A tryptophan on a loop of lactoylglutathione lyase sits among side chains from both helices of a 77-residue minibinder. We follow variants of that binder, comparing each with the reference, the best design up to that point. Every structure and every shift in binding described here is computed, not measured.

Target sequence: MERPGEHAAGRRAFPVVHTRHVSATARFYERLGFVPHTRHPATGEPGFVGLRRGANEIAVSGANPPPDPVVRPGGGGDRPDLAVHPGDGGARMEMFVFVDALDAVVERLRADGVPVLREPAVMPWGERVAYVADPGGNRVAVASPAGDRTPPSRPA

Starting binder: SEEYKRAFKTLIKAYKIVRKAEDIVSDMIAEVESRIDNGEEELKDTLDKLFDIYEALEDIRQRLSPILMYLLREVNQ

Here is the predicted structure of the unmutated complex.
Amino acid sequence: MERPGEHAAGRRAFPVVHTRHVSATARFYERLGFVPHTRHPATGEPGFVGLRRGANEIAVSGANPPPDPVVRPGGGGDRPDLAVHPGDGGARMEMFVFVDALDAVVERLRADGVPVLREPAVMPWGERVAYVADPGGNRVAVASPAGDRTPPSRPA
Amino acid sequence: SEEYKRAFKTLIKAYKIVRKAEDIVSDMIAEVESRIDNGEEELKDTLDKLFDIYEALEDIRQRLSPILMYLLREVNQ
């Protein structure tokens, strides 16, 4: 059994929950055992909270979410104190997956028929990021450092 | 706001410094691996520590990505 934080930690993936209600959403995950480790700004109402539970991580972000498809589930969302409520526009999750060679990964996904929502682009900090849709239609951010260098791997 | 712009600029620098450190440690790993292959078996503990350092740097860098994406979106509003 692999120990948490071992070699595979270098290729982490963790979801980003987009919501206008950052504090309430962070408290929801705290009730599930996640512990906050990052917030910004440090004082007052945060716009971003990073949380972890063992090796698992999640981020809660108040930044403008990507456009969502219109979804009207029947009768859902009538528990206002524990869940994303319709009044906040509905929380959406975004998977953030790190890979070694983004352009090659995106081309393989494209060849397999995966929708590419945003082409690979270099971010101001040098990281390359693309957006794709998983088979369920969920947004997945896929990222690698610039240069497509193969990271070292600890021998098995 | 100016707070968001300052945080963005600072964390961009942090990301780039950590990435550069990853490259340096990666080069050190490759050198030590070569020396072990050439008979310097006593370096195996050093190699293990270098991997520990590399993995910690990579973890820090990857944790910065969603924060930087958040700040990028906030600065561009």

The tryptophan is the target's W125, surrounded by binder residues F8, I12, Y15 and K16 from helix 1 and L68, M69 and L72 from helix 2. Helix 2 also crosses the target strand carrying F96 and F98. Farther along, binder F51 lies against the target loop from P152 to P155, while acidic binder residues pair with the target's R12, R149 and R154.

## Trial 1: Positions 68 and 70

Problem: What does L68V+Y70W, in helix 2, do to the starting design?

Solution: It scores below the start, which stays the reference. Binder L68 rests against target W125, whereas Y70 has no consistent partner. A shorter valine may fail to reach the ring, but the variant cannot be placed reliably, and either change could be responsible.

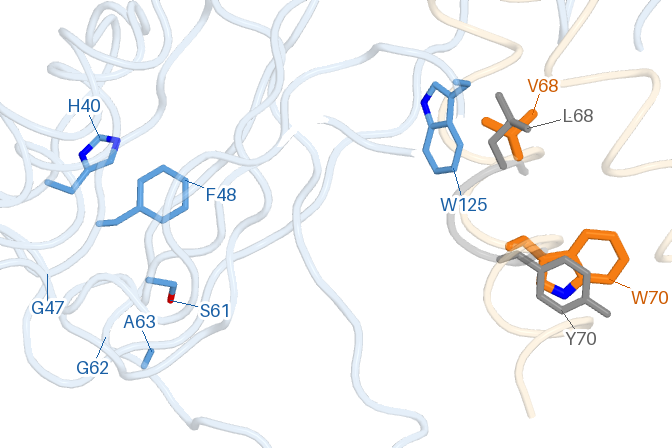
L68V+Y70W near target F48, A63 and W125, with old side chains in gray, new ones in orange and target residues in blue. In every panel, a dashed line is a polar contact in that particular model; the text goes by what most predictions agree on, which may be fewer bonds.

## Trial 2: Positions 15 and 77

Problem: How does Y15N+Q77T fare?

Solution: The pair is expected to reduce affinity. In helix 1, Y15 touches target W125 and E127, while asparagine keeps only W125. Binder position 77 makes no lasting contact either way. Losing the broad aromatic surface is a plausible cause, although contacts also shift elsewhere.

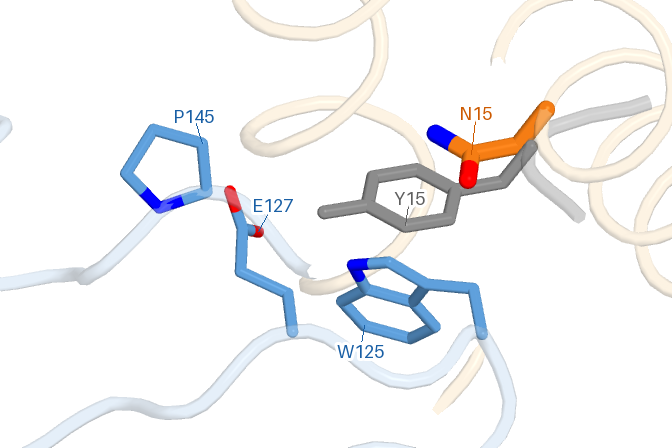
Y15N beside target W125, E127 and P145.

## Trial 3: Positions 15 and 51

Problem: What if Y15I+F51E replaces an aromatic ring in each helix?

Solution: The variant scores far below the reference. Binder Y15 and F51 cover separate target patches, around W125 and P152. With no dependable model of the new complex, we can only infer that packing suffers at one or both.

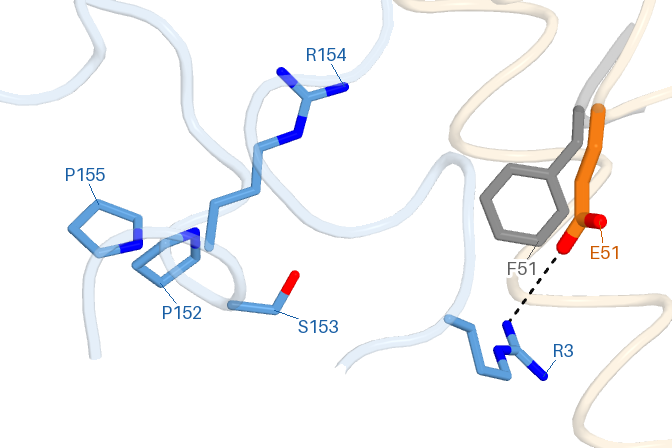
F51E with target R3 and the loop from P152 to P155.

## Trial 4: Positions 51 and 67

Problem: Where does F51Q+I67F, both in helix 2, land?

Solution: It scores level with the reference and is not kept. Of the target loop that F51 covers, glutamine touches only R154. Meanwhile binder F67 reaches target T38, H40 and F48, where isoleucine has no regular contact. A gain at one patch may offset a loss at the other.

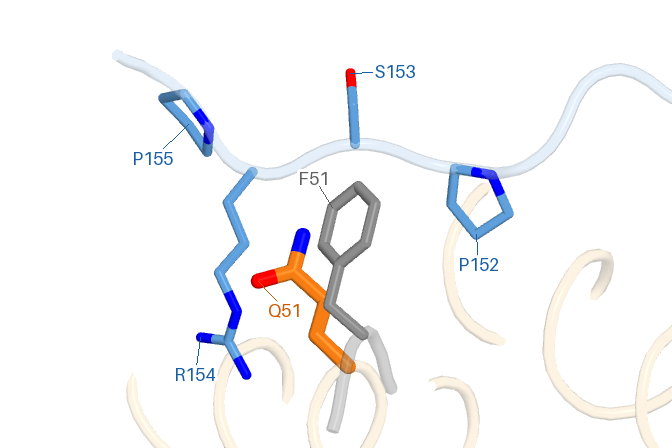
F51Q against target P152, S153, R154 and P155.

## Trial 5: Positions 61 and 70

Problem: What comes of two aliphatic replacements in helix 2, R61V+Y70L?

Solution: They are expected to reduce affinity. Binder R61 leans on target P145, a contact that valine may be too short to make, though the new arrangement is uncertain. Y70 has no stable contact, yet both pairs that replace it lose ground, so we cannot assume it is dispensable.

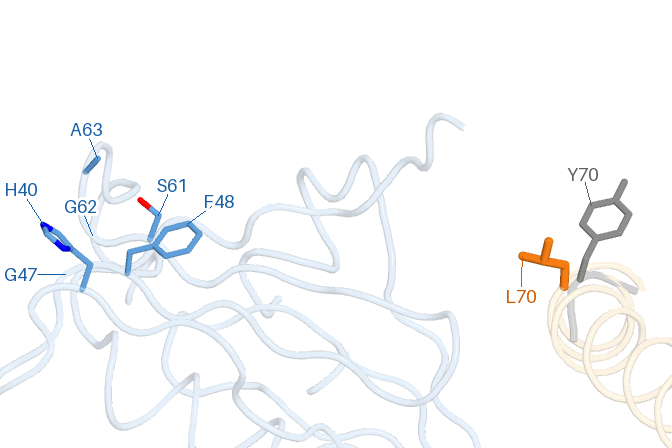
Y70L near target H40, G47, F48 and A63.

## Trial 6: Positions 23 and 62

Problem: Does D23F+Q62H shift the prediction?

Solution: Predicted affinity is about the same, and the reference stands. In helix 1, position 23 trades a salt bridge with target R149 for packing against it, as an aromatic ring can do with arginine. In helix 2, histidine preserves glutamine's contact with target F98. Binder R73 loses its salt bridge to target E94.

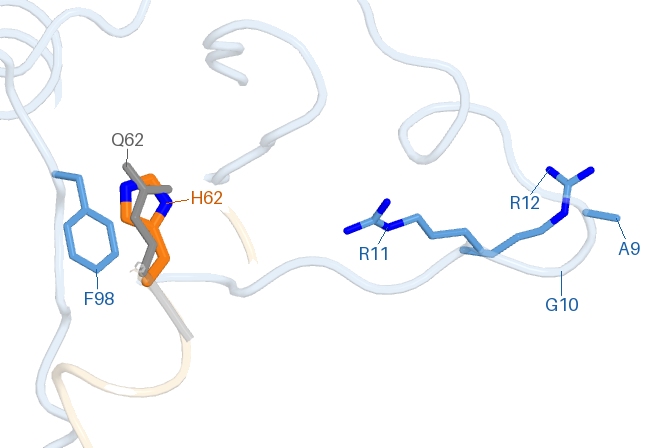
Q62H among target G10, R11, R12 and F98.

## Trial 7: Positions 12 and 51

Problem: I12L+F51M keeps both positions hydrophobic; what follows?

Solution: The design scores below the reference. Originally, binder I12 meets target W125 and F51 meets the P152 loop; where their replacements sit is unresolved. Shape, beyond hydrophobicity alone, seems to matter at one or both sites.

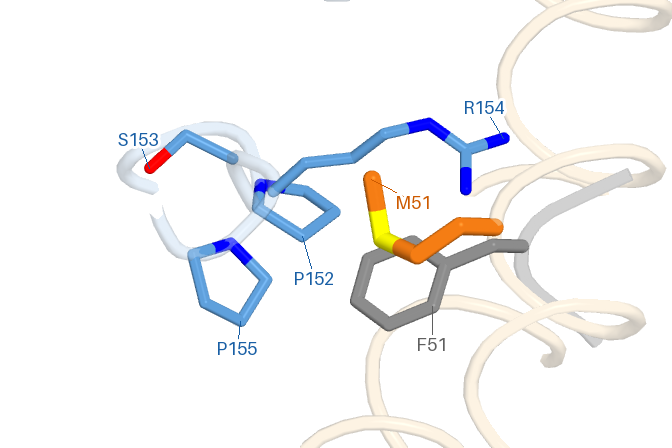
F51M alongside the target loop from P152 to P155.

## Trial 8: Positions 16 and 51

Problem: What would you predict for K16F+F51Q?

Solution: This combination is expected to reduce affinity sharply. Binder K16 lies along target W125, and the variant has no trustworthy placement. Since F51Q is tolerated beside I67F, either a rigid ring fits poorly at 16, or F67 was making up for the missing F51, or both.

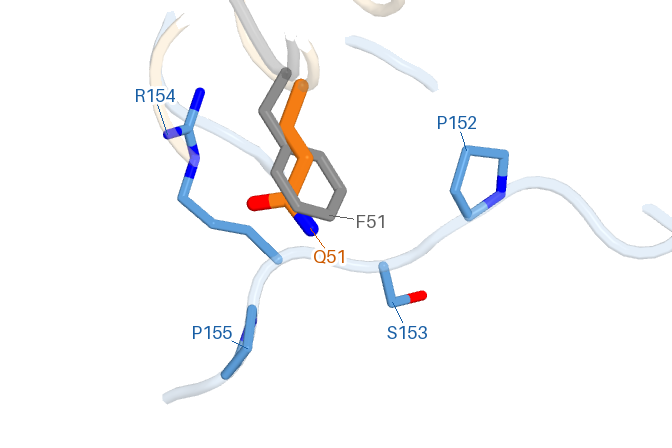
F51Q laid onto the earlier design's pose, beside target P152 to P155.

## Trial 9: Positions 4 and 23

Problem: Y4D+D23F adds one aspartate to helix 1 and removes another; with what result?

Solution: It scores above the reference and takes its place, so both changes carry forward. Binder D4 forms a hydrogen bond with target H40, where tyrosine had no settled contact, and F23 again lies against target R149. Elsewhere, binder E3, Q62 and R63 gain contacts, while R73 loses its bridge to target E94. A carboxylate suits histidine, and D23F brought no gain in trial 6, but neither change is tested alone.

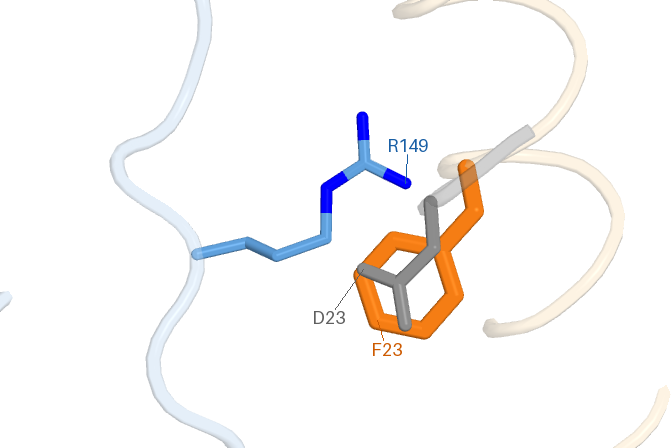
D23F next to target R149.

## Trial 10: Positions 7 and 73

Problem: How does A7I+R73K compare with this new reference?

Solution: The two score about equally, and the reference is retained. In helix 1, isoleucine settles against target H40, which alanine only grazes. In helix 2, lysine keeps arginine's contact with target A63 but loses the hydrogen bond to Y131. The added packing may balance this and other lost contacts.

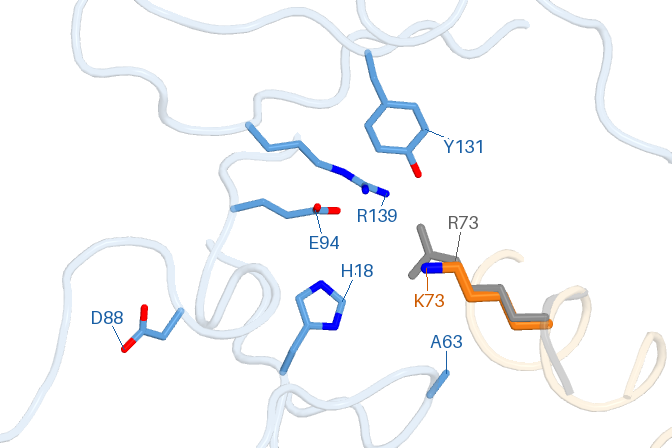
R73K among target A63, E94, Y131 and R139.

## Trial 11: Positions 23 and 62

Problem: What happens with F23N+Q62H?

Solution: Expected affinity hardly moves, and neither change is adopted. Binder N23 still touches target R149, and H62 keeps target F98 while letting go of R12. Some hydrogen bonds disappear elsewhere without evident cost. Position 23 apparently does not require a ring.

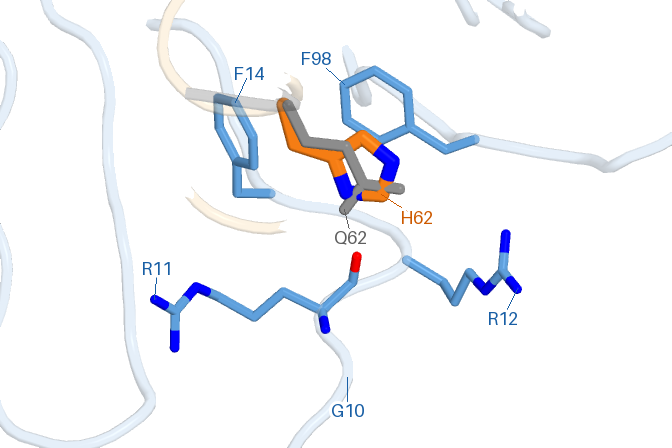
Q62H near target R12, F14 and F98.

## Trial 12: Positions 16 and 48

Problem: K16M+D48K takes a lysine from helix 1 and gives one to helix 2; what is the effect?

Solution: The result scores below the reference. Methionine maintains the contact with target W125. Binder D48, however, holds target R154 through a salt bridge and a backbone hydrogen bond, and K48 scarcely reaches it. Repulsion between positive charges is a reasonable, though unisolated, explanation.

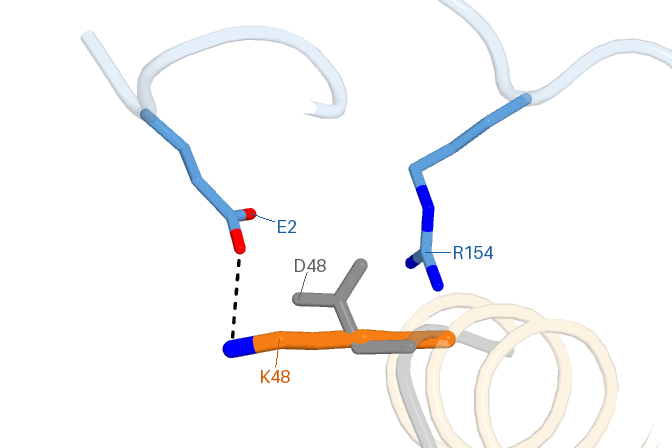
D48K with target E2 and R154.

## Trial 13: Positions 54 and 68

Problem: How does helix 2 respond to Y54F+L68K?

Solution: These changes are expected to reduce affinity greatly. In the reference, binder Y54 contacts target P152 and L68 contacts target W125. Putting a charge into the hydrophobic cluster around the tryptophan looks more disruptive than removing a hydroxyl, but there is no reliable structure to confirm that reading.

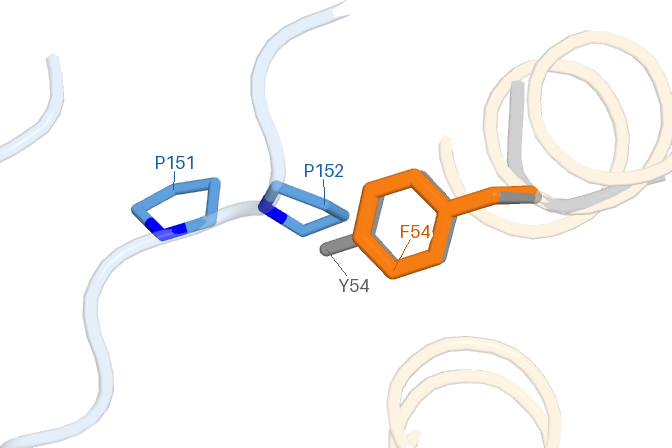
Y54F superimposed on the earlier design's pose, near target P151 and P152.

## Trial 14: Positions 23 and 63

Problem: What should we expect of F23Q+R63Y?

Solution: It scores below the reference. Binder Q23 stays against target R149 and adds a backbone hydrogen bond. In helix 2, R63 sits near the like charges of target R12 and R52 but forms a salt bridge with E57, which tyrosine merely touches. Binder D59 also loses its bridge to target R12, suggesting that this charged network is worth more than relief from repulsion.

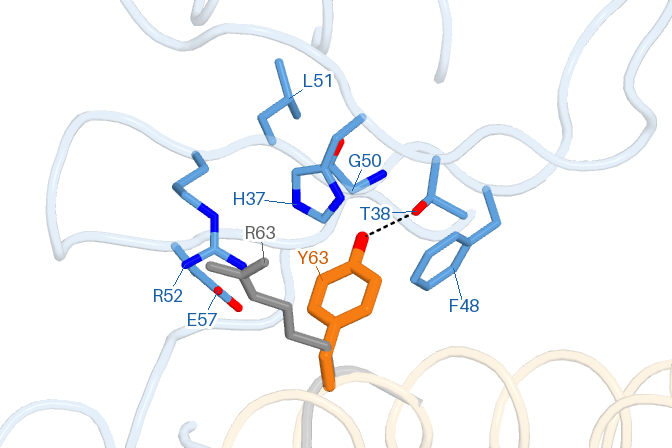
R63Y facing target F48, R52 and E57.

## Trial 15: Positions 16 and 48 again

Problem: K16F+D48S removes a charge of each sign; how does it score?

Solution: It scores far below the reference. The changes put at risk binder K16's packing with target W125 and D48's bonds to target R154, though the new contacts cannot be determined. Both variants containing K16F fall steeply, but each also alters a partner of target R154, so the cause stays open.

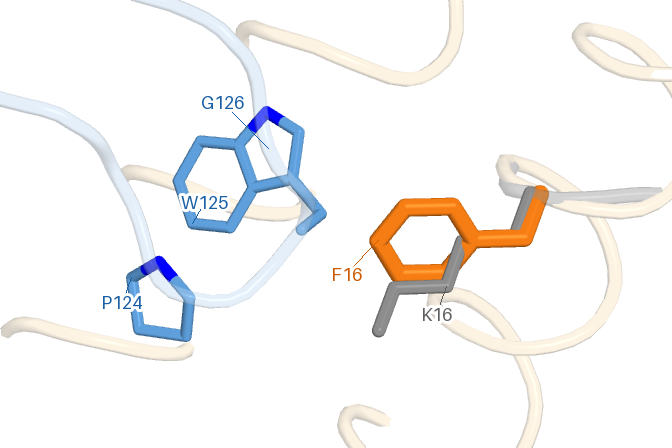
K16F overlaid on the earlier design's pose, by target P124, W125 and G126.

## Trial 16: Positions 23 and 74

Problem: What does F23L+E74V, an aliphatic residue in each helix, bring?

Solution: It is expected to enhance affinity and becomes the reference. Leucine retains the contact with target R149, although binder S26 loses its hydrogen bond there. Near the end of helix 2, valine nestles against target A63, which glutamate only brushes. A nonpolar neighbor plausibly suits that alanine better, but either change may supply the gain.

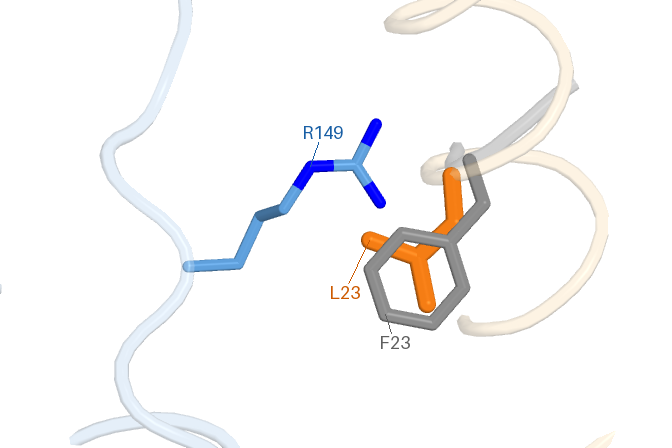
F23L beside target R149.

## Trial 17: Positions 62 and 66

Problem: What follows from Q62K+P66V in the middle of helix 2?

Solution: The pair scores below the reference. Lysine keeps glutamine's contact with target F98. Binder P66 fits against target F14 and F48, whereas valine meets F96 instead, and binder V74 loses target A63. Proline usually disturbs helices, but here its shape may help seat this one.

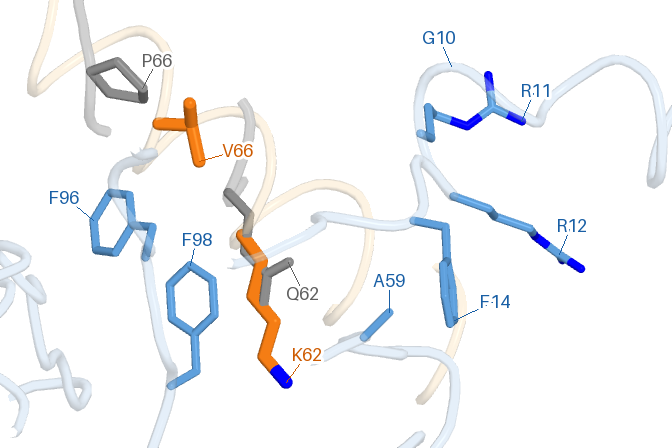
Q62K+P66V among target R12, F14, F96 and F98.

## Trial 18: Positions 3 and 59

Problem: Where does E3L+D59W, replacing an acid in each helix, leave us?

Solution: Predicted affinity is essentially unchanged, so the reference remains. Binder L3 makes firmer contact with target P41 than glutamate does. W59 exchanges a salt bridge with target R12 for packing against it and a hydrogen bond to target E57, apparently an even trade.

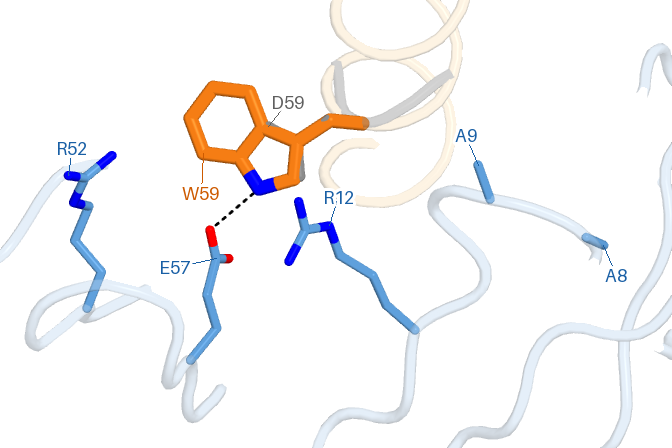
D59W near target A9, R12, R52 and E57.

## What the target wants

The best design is the one from trial 16, carrying Y4D+D23L+E74V. It scores far above the start, and its interface is predicted with confidence.

Final binder: SEEDKRAFKTLIKAYKIVRKAELIVSDMIAEVESRIDNGEEELKDTLDKLFDIYEALEDIRQRLSPILMYLLRVVNQ

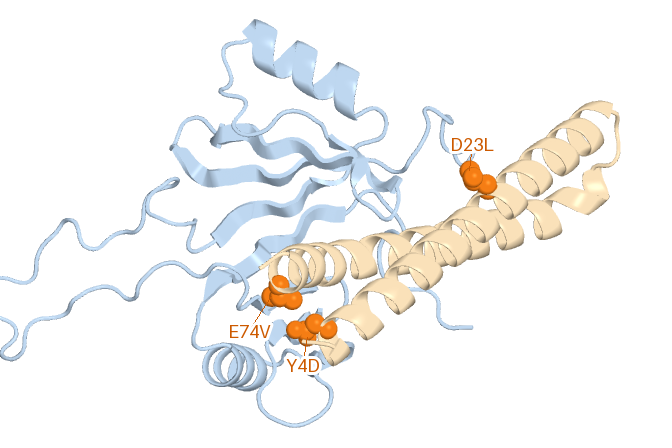
The final complex, with the target in pale blue, the binder in pale orange and side chains that differ from the start as orange spheres.

The predictions favor a closely fitted, largely nonpolar cradle for target W125, built from binder F8, I12, Y15, L68, M69, L72 and the long chain of K16. At the target's P152 loop, they favor aromatic residues at binder positions 51 and 54, with acids at 48, 52 and 55 for target R154 and at 27 for target R149. Across the strands, the preferred design keeps binder R63 paired with target E57, S65 against target F96 and F98, and P66 against target F14 and F48.

At the edges, the favored combination is an aspartate at binder position 4 for target H40, a leucine at the fairly tolerant position 23, and a small hydrophobic residue at 74 for target A63.

Because the changes come in pairs, warnings about single positions remain inferences. Still, the predictions argue against shortening or charging binder L68, removing the ring at 15, placing one at 16, giving up F51 without new packing elsewhere, or breaking the salt bridges made by D48 and R63.